Scientist: The target is a DUF1934 domain-containing protein from Gorillibacterium.

Target sequence: MNNKNKVKLTLNSCSNEETICLTYLADRYVKGVNQYFRYTEVEGTGRTVTLLKVGPEEIRVIRQGDIESEQTFAVGEFRPGFYRTEQGTLQLSTQTSLVSVHLEEGLGTVEWAYEMHLAGEFVGKYQLAVLIEEAGLC

Starting nanobody, numbered sequentially: QVQLQESGGGLVQPGGSLRLSCIASGRTFSIDIMGWFRQVPGKERTFVSGIILATGKTYYVNSVKGRFTISRDRAKNTVYLQMNSLKPEDTAVYYCAAMTFLFSEIYWGQGTQVTVSS

This is the structural model for those sequences.
């Protein structure tokens, strides 16, 4: 049985009173209680691969490209993360206020909200919602 | 998604002053931090100064503390670097940078030359 699917991710993000809506074609994988979604972003000559790991109570976002990063989101917990550039690695942390996962066979909604801190200094506040649907051509 | 335009470089005598400007356009709401880096030919680009846009918290490399001041004008999506008491060691190409943590991206301007020479 093949556990790999193509899905459409619609990302809605609200930051600083503006909303962004982006759509990606992603590969879906299941491993134990976790669901994984992998997609690629292209901007100019740059290319970033994102892995979105969705657990029952935890979200992890891993990005690989010119900038490498990893952030973990779990309600009520301070979690360390990083943002790696050619000029050095920044220590980032997230304090998450919401993780809401409603998935049936990898389709549905995932939502999380958090504050980001750089070395203990507040940077910004974020809320993300991901709608996951069957891809029309899969 | 974000374009950065620098201005304000030039030739100045030791002890002089310059003010650099960097205007951001495009998807500017996603920018968390803006700042300045500088590069001498044959060497790596190094940090000079940065500012957290949401709070105005500023950072400086030790060699410029007390001489350089970073500031922001949020209405104009612009950051400035006021460079006072310039030294020959400050000679470099100065690059504006913008960082977005939501998208894990860093954007660079094209650079502006600052030359401090007697």
């Amino acid at each position: 049985m093949n556990n790999k699917n193509k899905v459409k991710l619609t990302l809605n993000s609200c930051s600083n009173e503006e909303t962004i809506c982006l759509t990606y074609l992603a590969d879906r994988y299941v491993k134990g209680v976790n669901q994984y979604f992998r997609y690629t972003e292209v901007e100019g000559t740059g290319r970033t691969v994102t892995l979105l790991k969705v657990g029952p109570e935890e979200i992890r976002v891993i990005r690989q490209g010119d900038i490498e990063s990893e952030q973990t989101f779990a309600v009520g917990e301070f979690r360390p993360g990083f943002y790696r550039t050619e000029q050095g690695t920044l220590q980032l942390s997230t304090q998450t206020s919401l993780v809401s996962v409603h998935l049936e066979e990898g389709l549905g909604t995932v939502e999380w909200a958090y504050e980001m801190h750089l070395a203990g200094e507040f940077v910004g506040k974020y809320q993300l919602a991901v709608l996951i649907e069957e891809a029309g051509l899969c | 998604q974000v374009q950065l335009q620098e201005s304000g470089g030039g030739l100045v005598q030791p002890g002089g002053s310059l003010r650099l400007s960097c205007i951001a356009s495009g998807r500017t709401f996603s920018i968390d931090i803006m700042g300045w880096f500088r590069q001498v030919p044959g060497k790596e680009r190094t940090f000079v100064s940065g500012i957290i846009l949401a709070t105005g918290k500023t950072y400086y490399v030790n060699s410029v503390k007390g001489r350089f001041t970073i500031s922001r004008d949020r209405a104009k999506n612009t950051v400035y670097l006021q460079m006072n008491s310039l030294k020959p060691e400050d000679t470099a190409v100065y690059y504006c940078a913008a960082m977005t943590f939501l998208f894990s991206e860093i954007y660079w301007g094209q650079g502006t030359q600052v030359t401090v020479s007697s």

Colleague: Every structure and binding change here comes from a computed prediction for each variant, not from a measurement.

Scientist: What does Arg27Ser/Ile52Leu/Tyr107Arg do to the binder?

Colleague: It comes out far behind in the prediction. In the parent, Tyr107 rests against and hydrogen bonds to target Glu43, Ile52 in CDR2 meets target Val123, and Arg27 grazes target Leu22. The variant cannot be placed reliably, so the responsible substitution is unclear. The starting design stays the parent.

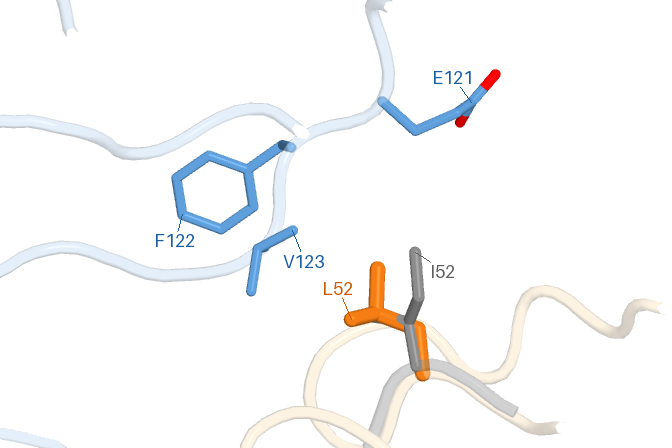
Ile52Leu is overlaid on the parent's pose near target Glu121, Phe122 and Val123, with the old side chain gray, the new one orange and target residues blue. Dashes in these pictures mark polar contacts in a single prediction; the text goes by what most predictions agree on, which may be fewer bonds.

Scientist: How about Phe103His/Glu105Lys/Ile106Asp, in CDR3?

Colleague: Predicted affinity is higher, and this becomes the parent. Lys105 keeps a backbone hydrogen bond to target Tyr83 while removing a negative charge near target Glu43, probably easing repulsion. Asp106 still lies against target Ile67 and adds packing and a hydrogen bond with Tyr83. His103 loses most of the phenylalanine's contact with target Ile20, Leu22 and Arg63. No single substitution can take the credit.

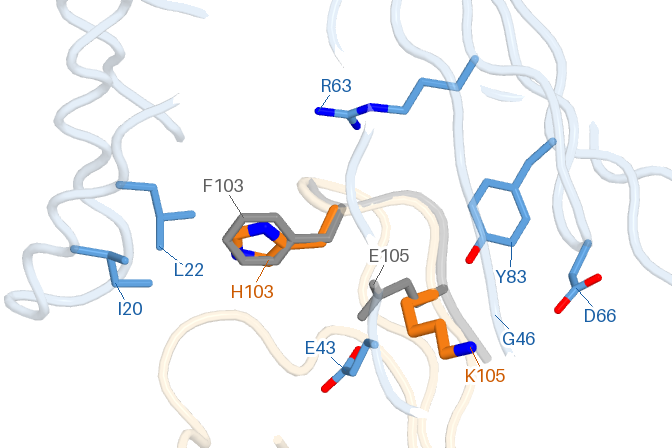
Glu105Lys and Phe103His are shown with target Ile20, Leu22, Glu43, Arg63 and Tyr83.

Scientist: What happens with Phe29Asn/Thr55Tyr?

Colleague: It is a much poorer predicted binder, with no dependable placement. The parent's Phe29 in CDR1 leans on target Ile20, and Thr55 in CDR2 only brushes target Phe122. Lost hydrophobic contact at 29 or added bulk at 55 could be responsible.

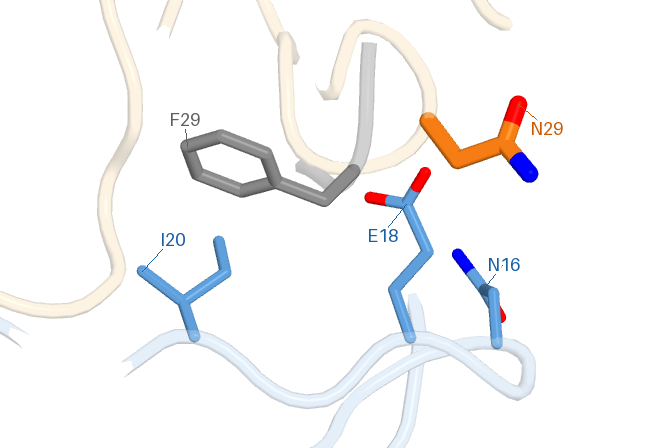
Phe29Asn is shown beside target Asn16, Glu18 and Ile20.

Scientist: And the round with Asp32Phe/Ala54Val/Ser104Val?

Colleague: Predicted affinity is far lower, and the variant's position is uncertain. In the parent, Asp32 hydrogen bonds to target Tyr126 and Ser104 to target Ser69, while Ala54 skims target Phe122 and Val123. Phenylalanine and valine side chains cannot make those bonds, which may contribute.

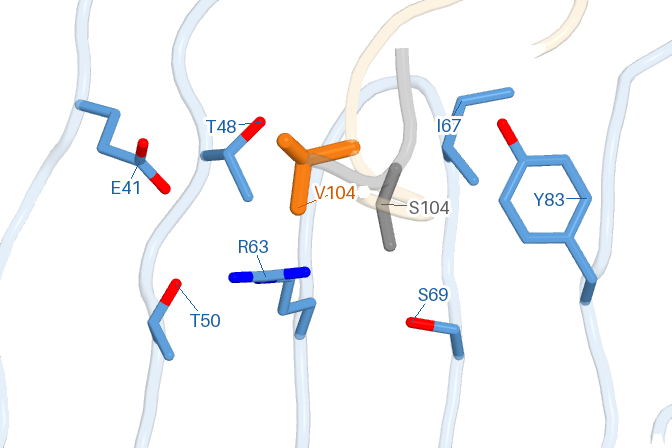
Ser104Val is overlaid on the parent's pose among target Arg63, Ile67, Ser69 and Tyr83.

Scientist: Where does Tyr59Leu/His103Trp land?

Colleague: Far behind the parent in the prediction. Trp103 reaches target Leu11, Ile20, Leu22 and Leu128, making much more contact than histidine, and position 59 still only grazes the target. However, binder Gln1 and Leu102 lose backbone hydrogen bonds to target Glu43 and Arg63, respectively, and Ser104 leaves target Ile67. The large ring may fit only by displacing the rest.

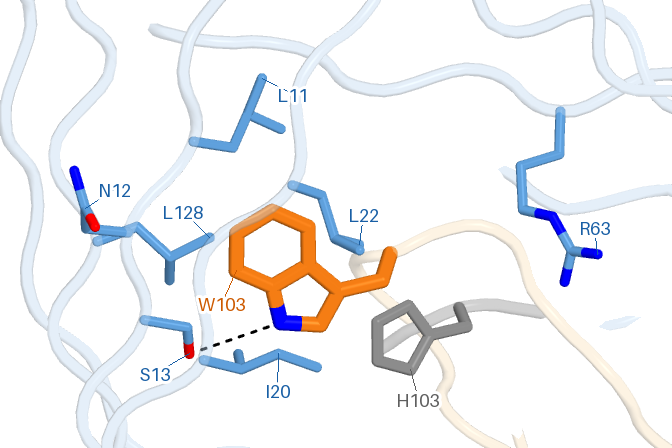
His103Trp is shown with target Leu11, Ile20, Leu22, Arg63 and Leu128.

Scientist: What about Asp32Tyr alone?

Colleague: That makes a far poorer predicted binder, without a reliable pose. Asp32 sits against target Val123 while bonding to target Tyr126. This substitution is isolated, so position 32 matters, plausibly because the site suits a short hydrogen bond acceptor better than a bulky ring.

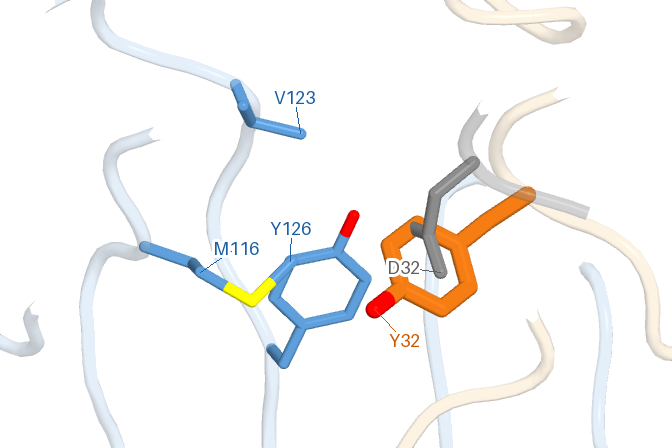
Asp32Tyr is shown near target Met116, Val123 and Tyr126.

Scientist: How does Asp32Phe/Ser104Glu fare?

Colleague: It falls far behind in the prediction, and its contacts cannot be trusted. The aspartate that bonds to target Tyr126 is gone again, and a longer, charged side chain replaces the serine beside target Arg63, Ile67 and Ser69. A ring at 32 might suffice for the drop, so Glu104 cannot be judged separately.

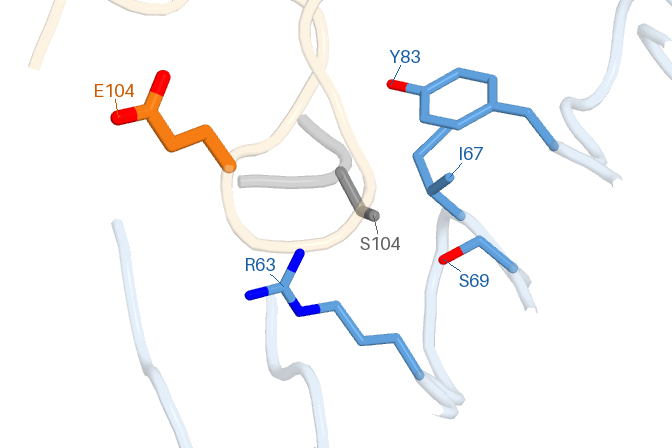
Ser104Glu is overlaid on the parent's pose beside target Arg63, Ile67, Ser69 and Tyr83.

Scientist: What does Phe29Arg give?

Colleague: A better predicted binder, which becomes the parent. Phe29 rests on target Ile20, whereas Arg29 lies along target Glu18 and makes backbone hydrogen bonds with Asn16 and Glu18. A long, positive side chain probably suits this acidic edge. Binder Arg27 now covers target Ile20, and binder Leu102 gains contact with target Ser13.

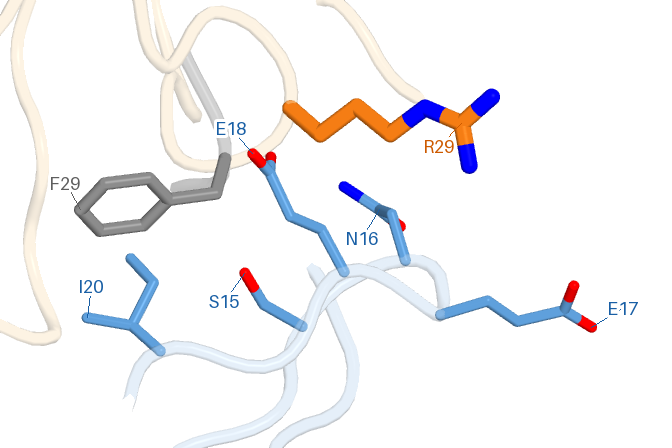
Phe29Arg is shown with target Asn16, Glu17, Glu18 and Ile20.

Scientist: And Met99Trp/His103Glu/Lys105Ala?

Colleague: Predicted affinity is much lower. Position 99 shifts from target Leu90 to Tyr83, Glu103 gains a backbone hydrogen bond to target Arg63, and Ala105 retains the one to Tyr83. Meanwhile binder Leu102 loses its bond to Arg63, Asp106 its bond to Tyr83, and Ser104 its contact with target Ile67. Together the substitutions seem to unsettle CDR3.

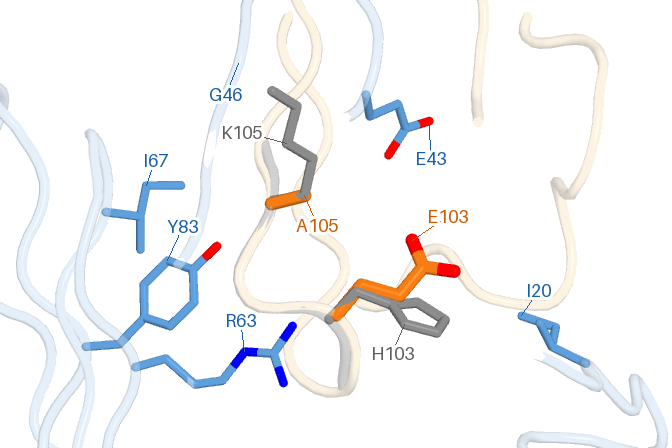
Lys105Ala and His103Glu are shown among target Ile20, Glu43, Arg63, Ile67 and Tyr83.

Scientist: What comes of Asp32Tyr/Tyr107Arg?

Colleague: The pair ends up far behind in the prediction, with no convincing placement. It replaces the side chains that hydrogen bond to target Tyr126 and Glu43. Arginine could in principle pair with Glu43, but it does not rescue Asp32Tyr.

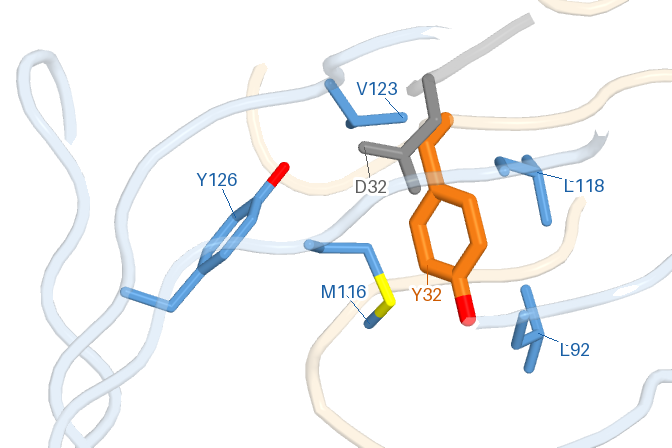
Asp32Tyr is shown with target Leu92, Met116, Leu118, Val123 and Tyr126.

Scientist: How does the Thr100Asp round go?

Colleague: Predicted affinity is about unchanged, so the parent stays. Either residue only brushes target Tyr83. Binder Lys105 gains a salt bridge to target Glu43 while binder Tyr107 loses its hydrogen bond and packing there, an exchange that may roughly cancel.

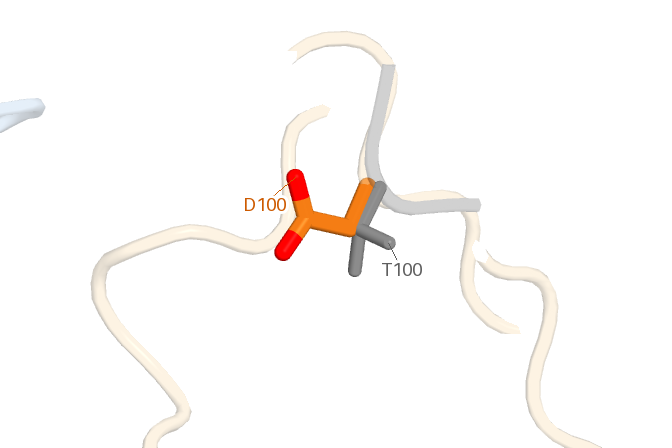
Thr100Asp is shown with no target residue close enough to draw.

Scientist: And Ser104Ala?

Colleague: It comes out roughly level in the prediction and is not kept. Serine's hydrogen bonds to target Arg63 and Ser69 disappear, but alanine nestles against target Arg63 and Ile67, and binder His103 gains a backbone bond to Arg63. The hydroxyl appears dispensable here.

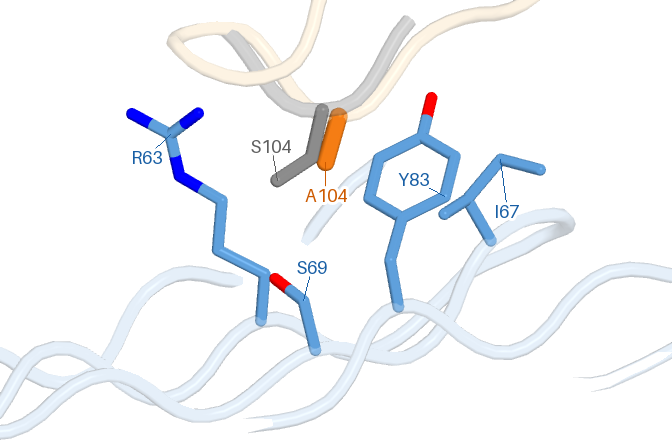
Ser104Ala is shown beside target Arg63, Ile67, Ser69 and Tyr83.

Scientist: What is the effect of Asp106Ser?

Colleague: The variant is a poorer predicted binder. Serine preserves the hydrogen bond to target Tyr83 but loses aspartate's packing against target Ile67 and Tyr83. Binder Arg27 gains contact with target Glu18 without making up the difference. Position 106 apparently needs to fill space as well as bond.

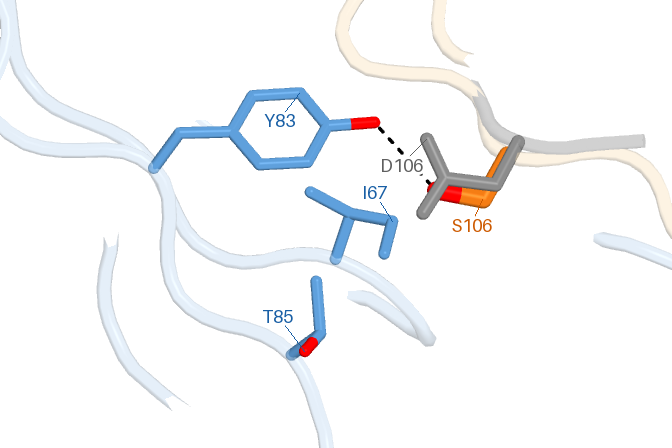
Asp106Ser is shown near target Ile67, Tyr83 and Thr85.

Scientist: What about Arg27His/Thr100Pro/Phe101Ile?

Colleague: Predicted affinity drops sharply, and no pose is reliable. The parent's Phe101 fills a hydrophobic patch of target Tyr83, Leu90, Leu92, Met116 and Val123, which isoleucine may cover poorly. Proline could also distort CDR3 at the lightly contacting position 100, and His27 may not replace arginine on target Ile20. These possibilities cannot be separated.

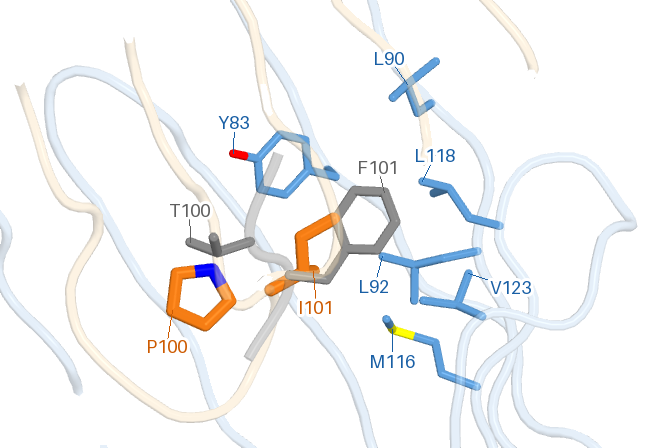
Phe101Ile and Thr100Pro are shown with target Tyr83, Leu90, Leu92, Met116 and Val123.

Scientist: How does Arg29Phe/Phe101Leu compare?

Colleague: It comes out behind in the prediction. Restoring Phe29 removes the backbone bonds to target Asn16 and Glu18, and Leu101 holds only Tyr83 and Met116 of the target's patch. Smaller shifts go both ways, including a new hydrogen bond from binder Ser30 to target Ser15. Undoing Phe29Arg could itself explain the decline, so leucine's cost is uncertain.

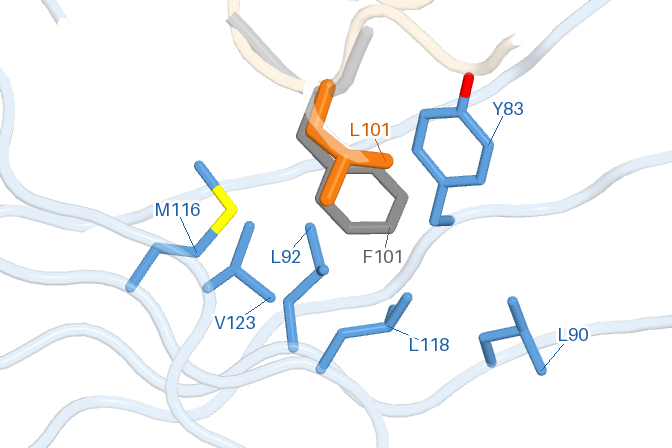
Phe101Leu is shown among target Tyr83, Leu90, Leu92, Met116 and Val123.

Scientist: And Ser30Leu/Ser104Asn?

Colleague: That pair comes out ahead in the prediction and is kept. Ser30 hardly reaches the target, whereas Leu30 lies against target Glu18 and Ile20. Asn104 keeps the bond to target Ser69 and the contact with Ile67, trades the bond to target Arg63 for packing, and adds a hydrogen bond to Ile67's backbone. Binder His103 also settles against target Ile20. Longer reach may help at either position, but neither is isolated.

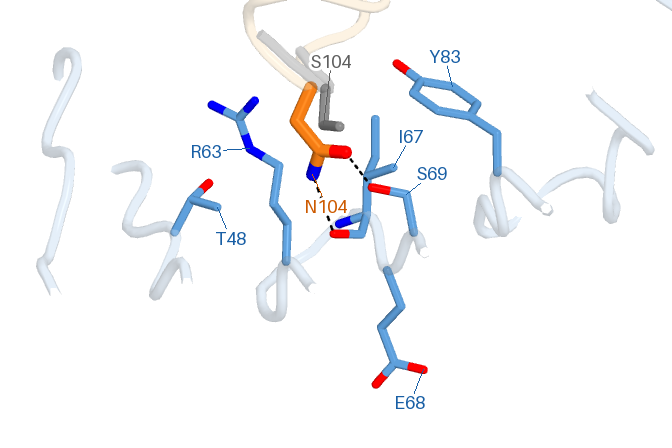
Ser104Asn is shown with target Arg63, Ile67, Ser69 and Tyr83.

Scientist: Which design is best overall?

Colleague: The one carrying Phe29Arg/Ser30Leu/Phe103His/Ser104Asn/Glu105Lys/Ile106Asp. It is a far better predicted binder than the start, with a confidently modelled interface.

Its sequence is: QVQLQESGGGLVQPGGSLRLSCIASGRTRLIDIMGWFRQVPGKERTFVSGIILATGKTYYVNSVKGRFTISRDRAKNTVYLQMNSLKPEDTAVYYCAAMTFLHNKDYWGQGTQVTVSS

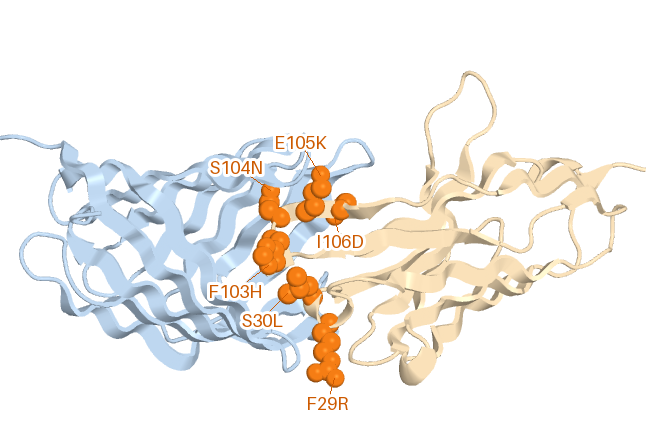
The whole final complex is shown with the target pale blue, the binder pale orange and side chains that differ from the start as orange spheres.

Scientist: So what does this target want from a binder?

Colleague: The predictions favor an interface carried by CDR3 and supported by CDR1. Single substitutions give the clearest evidence: short, acidic Asp32 beside target Tyr126, long, positive Arg29 beside target Glu18, and Asp106, which both packs and bonds at target Tyr83.

Combined substitutions suggest keeping aromatic Phe101 on the hydrophobic patch and Tyr107 against target Glu43, with no negative charge at binder position 105. They also support Leu30 near target Ile20, a moderately sized residue at 103 and a compact one such as asparagine at 104.

The predictions argue against aromatic rings at 32 and, less certainly, tryptophan at 99 or 103. Added contact is not favored when it comes with the loss of existing hydrogen bonds, such as the backbone bond between binder Leu102 and target Arg63.